# Meeting a Strand and Its Neighbours: An Antibody Against Ribosomal Protein S27

Our target is ribosomal protein S27 from Alphaproteobacteria, and the binder is an antibody Fv. The site poses a mixed chemical problem. A β-strand offers backbone hydrogen-bonding groups and greasy side chains, but it starts at a charged arginine. Around it lie helices with more nonpolar surface, and loops whose backbone polar groups also need partners. A binder has to satisfy both kinds of surface at once.

Structures and binding outcomes alike are computed here: reasonable guesses from a prediction model, with nothing measured at the bench.

Target sequence: MLTALVLVCSIVATPDLRNCDALNARIVMLVPQAYESPVTCAMHGQAYLAETAIGRALSGNDRVKIVCLRQEALNELIAKLPNQ

Starting design, heavy chain (HC) and light chain (LC): VH: QVQLVQSGAEVKKPGSSVKVSCKASGGTFGILLFGWVRQAPGQGLEWVGSVILLRGTANYARKFQGRVTITADKSSNIAYMELTSLRFEDTAVYYCARALLIEDGGRIILFPGVLHVWGQGTTVTVSS VL: QSALTQPPSASGSPGQSVTISCTGTYNDADVGNGASWYQQHAGKVPKLMIFENSMRPSGVPDRFSGSKSGNTASLTVSGLQAEDEADYYCSSPLGNGHSLVFGGGTKLTVL

Predicted complex (target, then binder):
């Protein structure tokens, strides 16, 4: 099962999108749902971004990278999240 | 509500080192970015550096490169900033701050460059 | 000198509007990467007022608004009140995405 990590990077900071990662992204989004395939995961990551006010406000200097991780790998990258 | 509590004031001699701690409580500690910002008396805010707990890497302002080490301990929820070879101009209040995190419909949105929750500050005085 | 330029002071009378500018230099800050604004009362810790050029965190009144035009971000305080007297700092990521810079600050006086 795969979960989407949506990265919004600046073309100024990372002209080469291969270098966009969680260390240099200006916005990092975590999609809580799990998907069976890389294609489905990537599609839902893009759809989530498009649904947010942030995604609708992106400029021509913004670049989007979707990283699909196994849930176990994502959980290792995340400490305890806010509960309330 | 997350709160950041910093260690107490320090008086140090030139050439020595100081290590300031910042404990997060009441919230989540994970892919969060802790920034360190200082403010000399009567002066503006100056970014010192940040650590990204997701990978345990730190990034420093150029003027502090080689003298500052920023670390964090995920298990204790404590971030640290150590500044070595202290000079008189290092006299300042040192703040830790946590990056903005917004929950939206069960989803998490992190803004690594936006400092939202601030500690109370730690006064470091460098004098002979 | 800071890579973000702010006027050192600004003033207005109660009920008026004041706008504080923040301009990046050619090779340093790009306020299009999401400018933030911080309010600091004397002797207090900074408080985030605006992020992503124009967004307000919960609890910040809507008389604080932000905008961007070109490489200049602006903070507008409308309906000016005595408690708005404070220092205001803009901030933006530098070119590597994680290096922050603060403007020199603007002291807002309410006359």

Residues are numbered sequentially along each chain. In the starting model, the HC CDR-H3 loop runs beside the target strand. HC I108 and L110 pair backbone to backbone with target L30 and V28, while HC I109 and F111 reach nonpolar side chains, including target I54. At the strand's charged end, LC E52 forms a salt bridge with target R26. This is our first running best, and every mutation is judged against the running best of its moment.

## 1. HC D104E

HC D104E on the target: probable wash, by the model's estimate. The running best stays. This CDR-H3 position has no steady target contact as aspartate, and glutamate gains only a slight touch on target T52. Both side chains are acidic, and the extra length probably finds too little to matter.

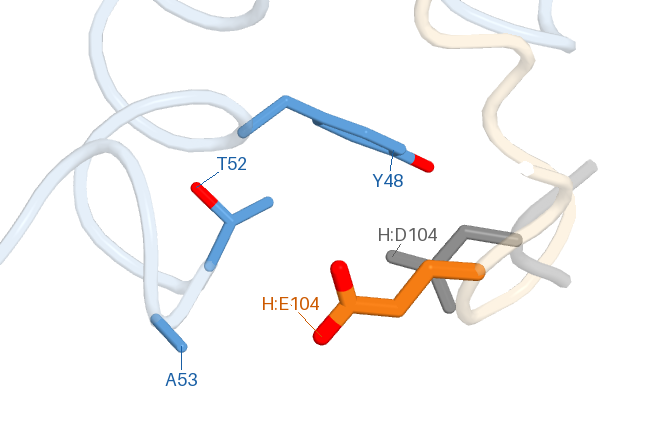
Close-up of HC D104E, with the old side chain in gray, the new one in orange, and target residues Y48, T52 and A53 in blue. Dashes in these pictures mark polar contacts in a single prediction; the discussion ignores those that don't recur across predictions.

## 2. LC G97D

Carrying LC G97D, the binder forms a predicted interaction that roughly matches that of the running best, so we don't carry it forward. Glycine 97, in CDR-L3, lightly meets target A13 and N24; aspartate has no steady contact. The modelled pose also shifts. HC G30 gains a backbone pairing with target A79, while HC R107 loses its packing against target P32 and HC F111 loses target I54. These gains and losses may offset each other, but the contacts can't prove it.

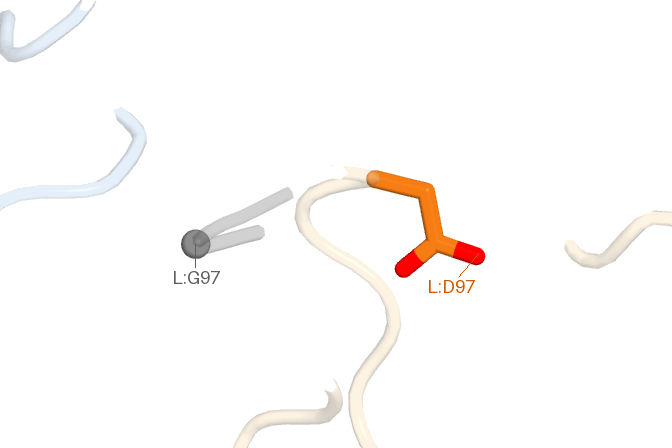
Close-up of LC G97D, with the old binder laid onto the new pose and no target residue near enough to be drawn.

## 3. HC T28S

As long as HC T28S is included, the binder is predicted to track the running best closely. The running best is unchanged. In CDR-H1, the threonine side chain hydrogen-bonds to the backbone of target L81. Serine keeps the hydroxyl but loses that bond in the model, with no steady contact in its place. The likely inference is that this one hydrogen bond contributes little.

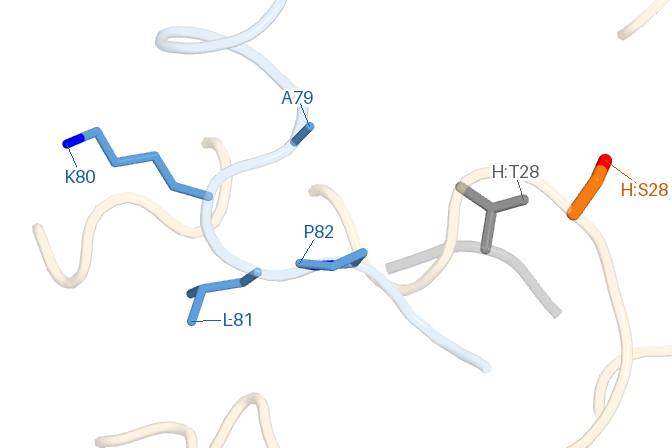
Close-up of HC T28S, with target residues A79, K80, L81 and P82.

## 4. LC D30E

LC D30E likely leaves complex formation unaffected, according to the prediction, and we leave it behind. Aspartate 30 sits in CDR-L1, lightly touching target V12 and N61. Glutamate keeps both touches and adds a faint one to target S10. The charge is the same and the contacts stay marginal, which probably explains the small effect.

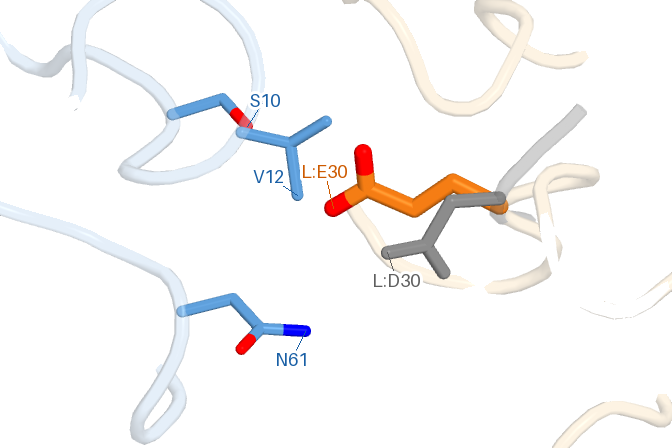
Close-up of LC D30E, with target residues S10, V12 and N61.

## 5. HC T28Y, LC N33W and LC H98T

HC T28Y, LC N33W and LC H98T together on the target: probable impairment, as modelled. The running best stands. In CDR-H1, tyrosine gives up threonine's hydrogen bond to target L81 and lies against target I78 and K80. In CDR-L1, tryptophan turns asparagine's light touch on target S10 and R26 into fuller packing. In CDR-L3, threonine loses histidine's hydrogen bonds to the backbone of target L23 and N24, keeping only a weak touch on N24.

The pose shifts too. Two larger aromatic side chains gain surface contact, yet the design is predicted to be worse. With three mutations made together, we can't say which one costs us.

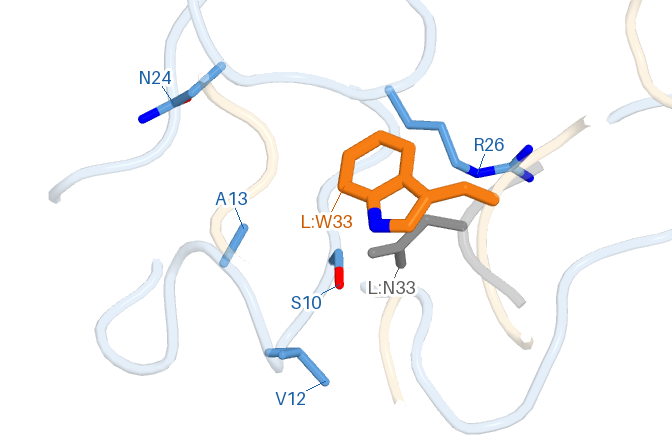
Close-up of LC N33W, one of this design's three mutations, with target residues S10, V12, A13, N24 and R26.

## 6. HC I109L, HC L110A and HC F111S

Carrying HC I109L, L110A and F111S, the binder forms a predicted interaction far weaker than that of the running best. We go back. These are three neighbours in CDR-H3. Before the change, I109 rests against target M29 and I54, L110 pairs with the backbone of target V28 and covers its side chain, and F111 rests against target I27 and I54.

Afterwards, the model can't place any of the three reliably. Alanine and serine are much smaller than the leucine and phenylalanine they replace, so lost nonpolar surface is a reasonable suspect. The three shares can't be separated.

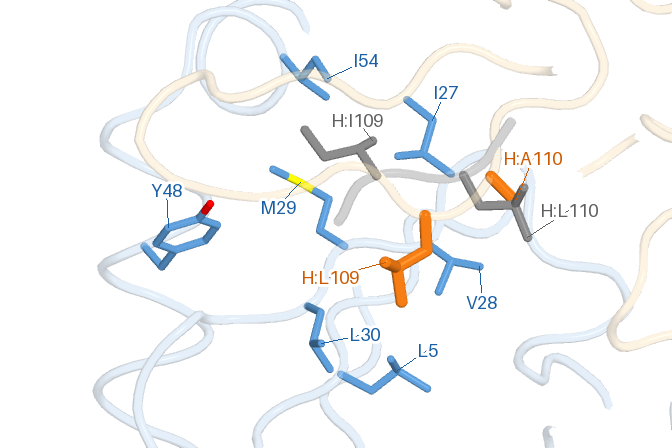
Close-up of HC I109L and L110A, with target residues L5, I27, V28, M29, L30, Y48 and I54.

## 7. HC T28S, HC R107M and HC G113E

As long as HC T28S, R107M and G113E are included, the binder is predicted to outbind the running best by a large margin. All three mutations are carried forward, and this becomes the new running best.

HC R107, in CDR-H3, lies against target P32 and Y48. Methionine there covers target M29, L30, V31 and Y48, a largely nonpolar patch that plausibly suits an uncharged, flexible side chain better. HC E113 gains a light touch on target R26, its opposite in charge, where glycine had no steady contact. HC S28 now rests against target N83.

We have already seen T28S alone come out about even, so serine by itself is an unlikely source of the gain. R107M and G113E remain unseparated.

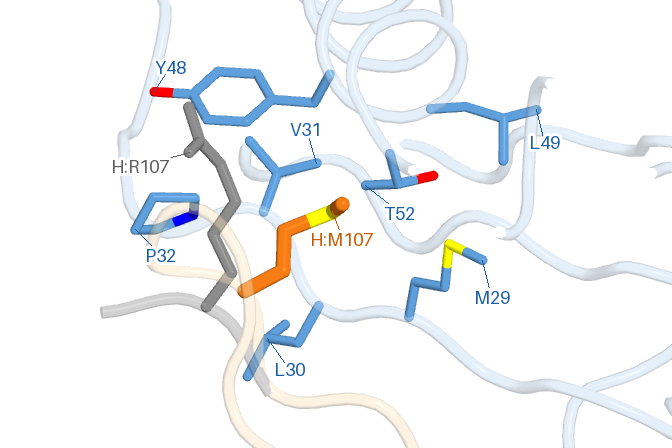
Close-up of HC R107M, with target residues M29, L30, V31, P32, Y48, L49 and T52.

## 8. LC V31H

LC V31H likely leaves complex formation unaffected, again as a prediction. The running best keeps its valine. This CDR-L1 residue has no steady target contact before or after. Swapping a nonpolar side chain for a polar ring probably changes little because the target isn't within reach.

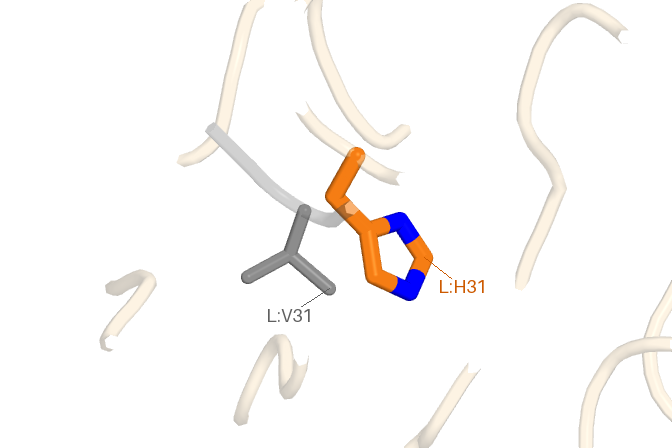
Close-up of LC V31H, with no target residue near enough to be drawn.

## 9. HC G106L

HC G106L on the target: probable impairment, and a large one in the model. The mutation is dropped. Glycine 106, in CDR-H3, only grazes target P32. Leucine lies properly against that proline, and nearby HC I108 gains contact with target L81.

So the listed contacts improve while the predicted binding falls sharply. They don't explain the result. The added bulk may strain the loop, but that is only an inference.

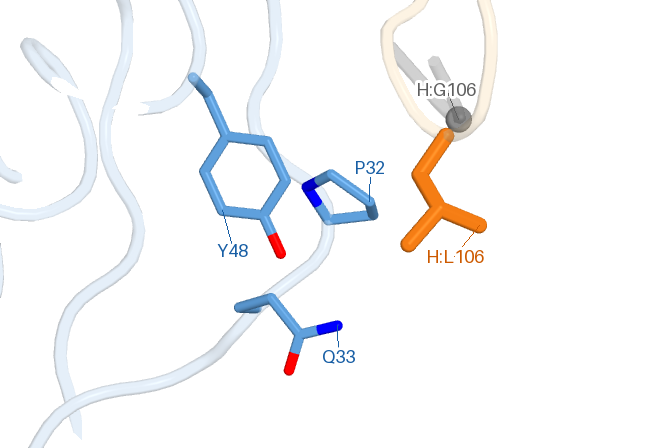
Close-up of HC G106L, with target residues P32, Q33 and Y48.

## 10. HC P112R

Carrying HC P112R, the binder forms a predicted interaction stronger than that of the running best. It is carried forward as the new running best.

In CDR-H3, proline 112 only lightly meets target A25, R26 and I27. The arginine side chain hydrogen-bonds to the backbone of target A22 and A25 and lies against L23 and R26, while its backbone pairs with that of R26. There are costs elsewhere: HC L101 loses target P82, and LC H98 loses its hydrogen bond to L23 and its packing against N24.

The likely reason for the net gain is that a long, polar side chain can reach loop backbone groups that proline leaves unused. Arginine does this even with another arginine, target R26, close by.

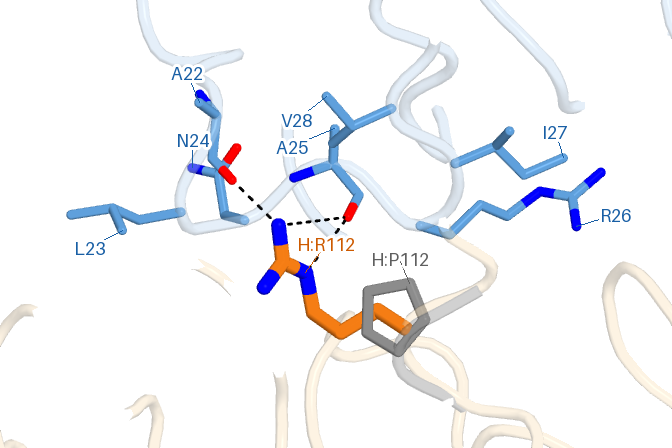
Close-up of HC P112R, with target residues A22, L23, N24, A25, R26, I27 and V28.

## 11. LC G95I

As long as LC G95I is included, the binder is predicted to track the running best closely. Glycine stays. In CDR-L3, its backbone pairs with that of target A13. Isoleucine loses that pairing but lies against target V12. A nonpolar contact may be making up for a polar one.

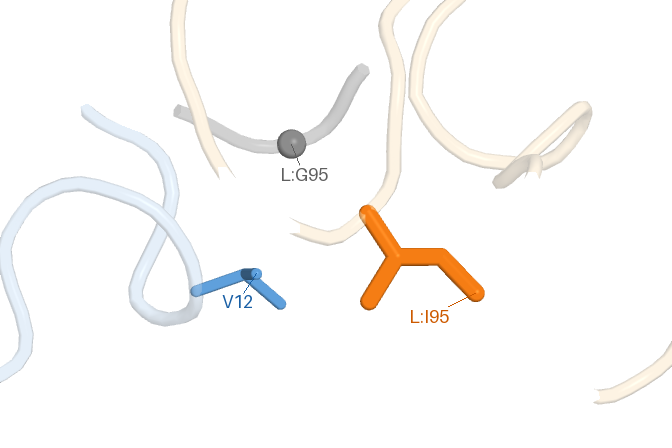
Close-up of LC G95I, with target residue V12.

## 12. HC S28I, HC F29V and HC M107I

HC S28I, F29V and M107I together likely disfavor complex formation, the model suggests. We keep the running best. In CDR-H1, isoleucine 28 makes the same light touches on target A79, K80 and L81 as serine, and valine 29 still meets target I78, as phenylalanine did.

The visible change is in CDR-H3. Methionine 107 covers target M29, L30, V31 and Y48; isoleucine only grazes L30, P32 and Y48. Its shorter, branched side chain may reach less of the patch. That makes M107I a suspect, but the three mutations came together. A new hydrogen bond from LC N33 to target S59 doesn't rescue the design.

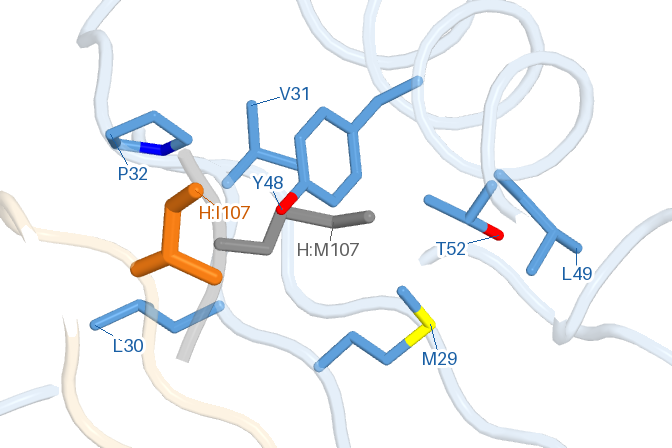
Close-up of HC M107I, with target residues M29, L30, V31, P32, Y48, L49 and T52.

## 13. LC G34L

LC G34L on the target: probable wash, in prediction. It isn't carried forward. Glycine 34, in CDR-L1, lightly touches target R26. Leucine makes fuller contact there, and LC H98 regains target N24. A nonpolar side chain can't answer arginine's charge, which may limit what the added contact is worth.

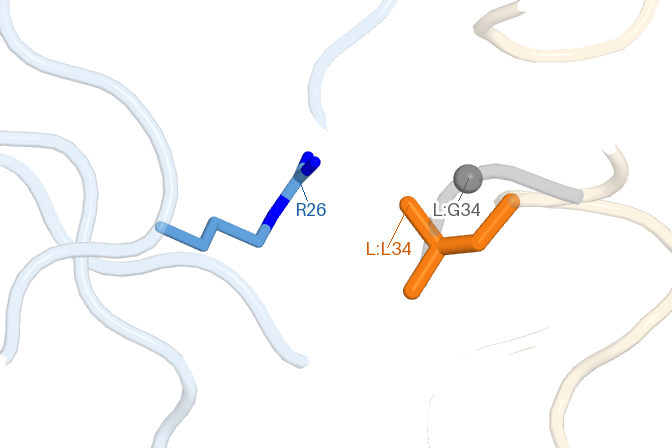
Close-up of LC G34L, with target residue R26.

## 14. LC G34W

Carrying LC G34W, the binder forms a predicted interaction that about matches that of the running best, which again keeps glycine. At the same CDR-L1 position, tryptophan spreads over target S10, R26, N61 and D62, well beyond glycine's light touch on R26. These neighbours are mostly polar or charged, so a large aromatic surface probably gains little from covering them.

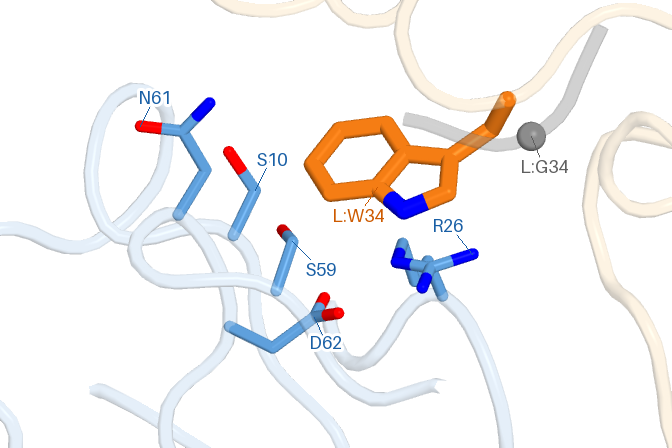
Close-up of LC G34W, with target residues S10, R26, S59, N61 and D62.

## 15. LC M55S

As long as LC M55S is included, the binder is predicted to track the running best closely, and methionine stays. In CDR-L2, methionine rests against target A53 and I54; serine has no steady contact. HC I109 and F111 also cover I54, so this packing may be partly redundant.

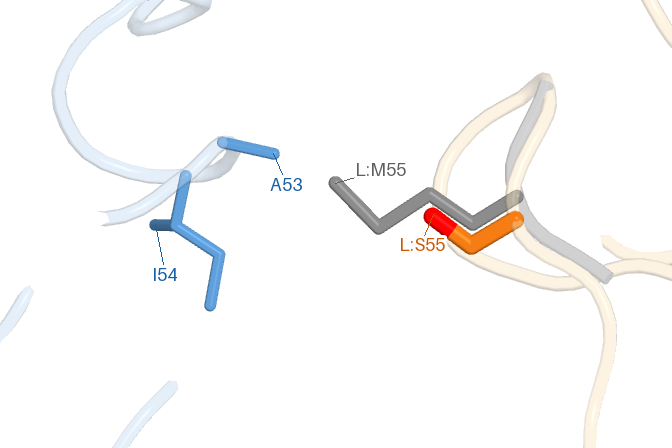
Close-up of LC M55S, with target residues A53 and I54.

## The final design

The overall best is the design carrying HC T28S, R107M, G113E and P112R, predicted to bind far better than the start.

Final design, HC and LC: VH: QVQLVQSGAEVKKPGSSVKVSCKASGGSFGILLFGWVRQAPGQGLEWVGSVILLRGTANYARKFQGRVTITADKSSNIAYMELTSLRFEDTAVYYCARALLIEDGGMIILFREVLHVWGQGTTVTVSS VL: QSALTQPPSASGSPGQSVTISCTGTYNDADVGNGASWYQQHAGKVPKLMIFENSMRPSGVPDRFSGSKSGNTASLTVSGLQAEDEADYYCSSPLGNGHSLVFGGGTKLTVL

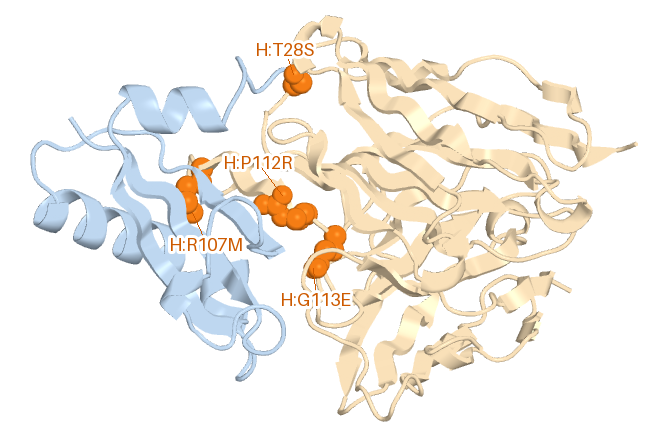
The whole final complex, with the target in pale blue, the binder in pale orange, and the side chains that differ from the start as orange spheres.

## What this target wants from a binder

The predictions favor a CDR-H3 that lies along the target strand, with HC I108 and L110 pairing to the backbone of L30 and V28. Keep substantial nonpolar side chains across HC 109 to 111. Changing all three together is predicted to be very costly, though we don't know which matters most.

At HC 107, a long, flexible, nonpolar side chain such as methionine looks best suited to the patch around M29, L30, V31 and Y48. Arginine and isoleucine both appear in weaker designs, but always alongside other differences. HC 112 gives the clearest single lesson: arginine, long and able to hydrogen-bond, is favored over proline beside the A22 to R26 stretch. At HC 106, keep glycine and avoid leucine, even though leucine adds contact.

HC 28 tolerates threonine or serine; tyrosine and isoleucine appear only in losing combinations, so their own effects stay open. The light-chain positions tested singly, 30, 31, 34, 55, 95 and 97, look permissive to the changes tried. LC E52 was never varied, but its salt bridge with R26 is a sensible contact to preserve.

Above all, don't equate more contact with better binding. Here the predictions favor side chains that match the local chemistry and leave the loop able to hold its place on the strand.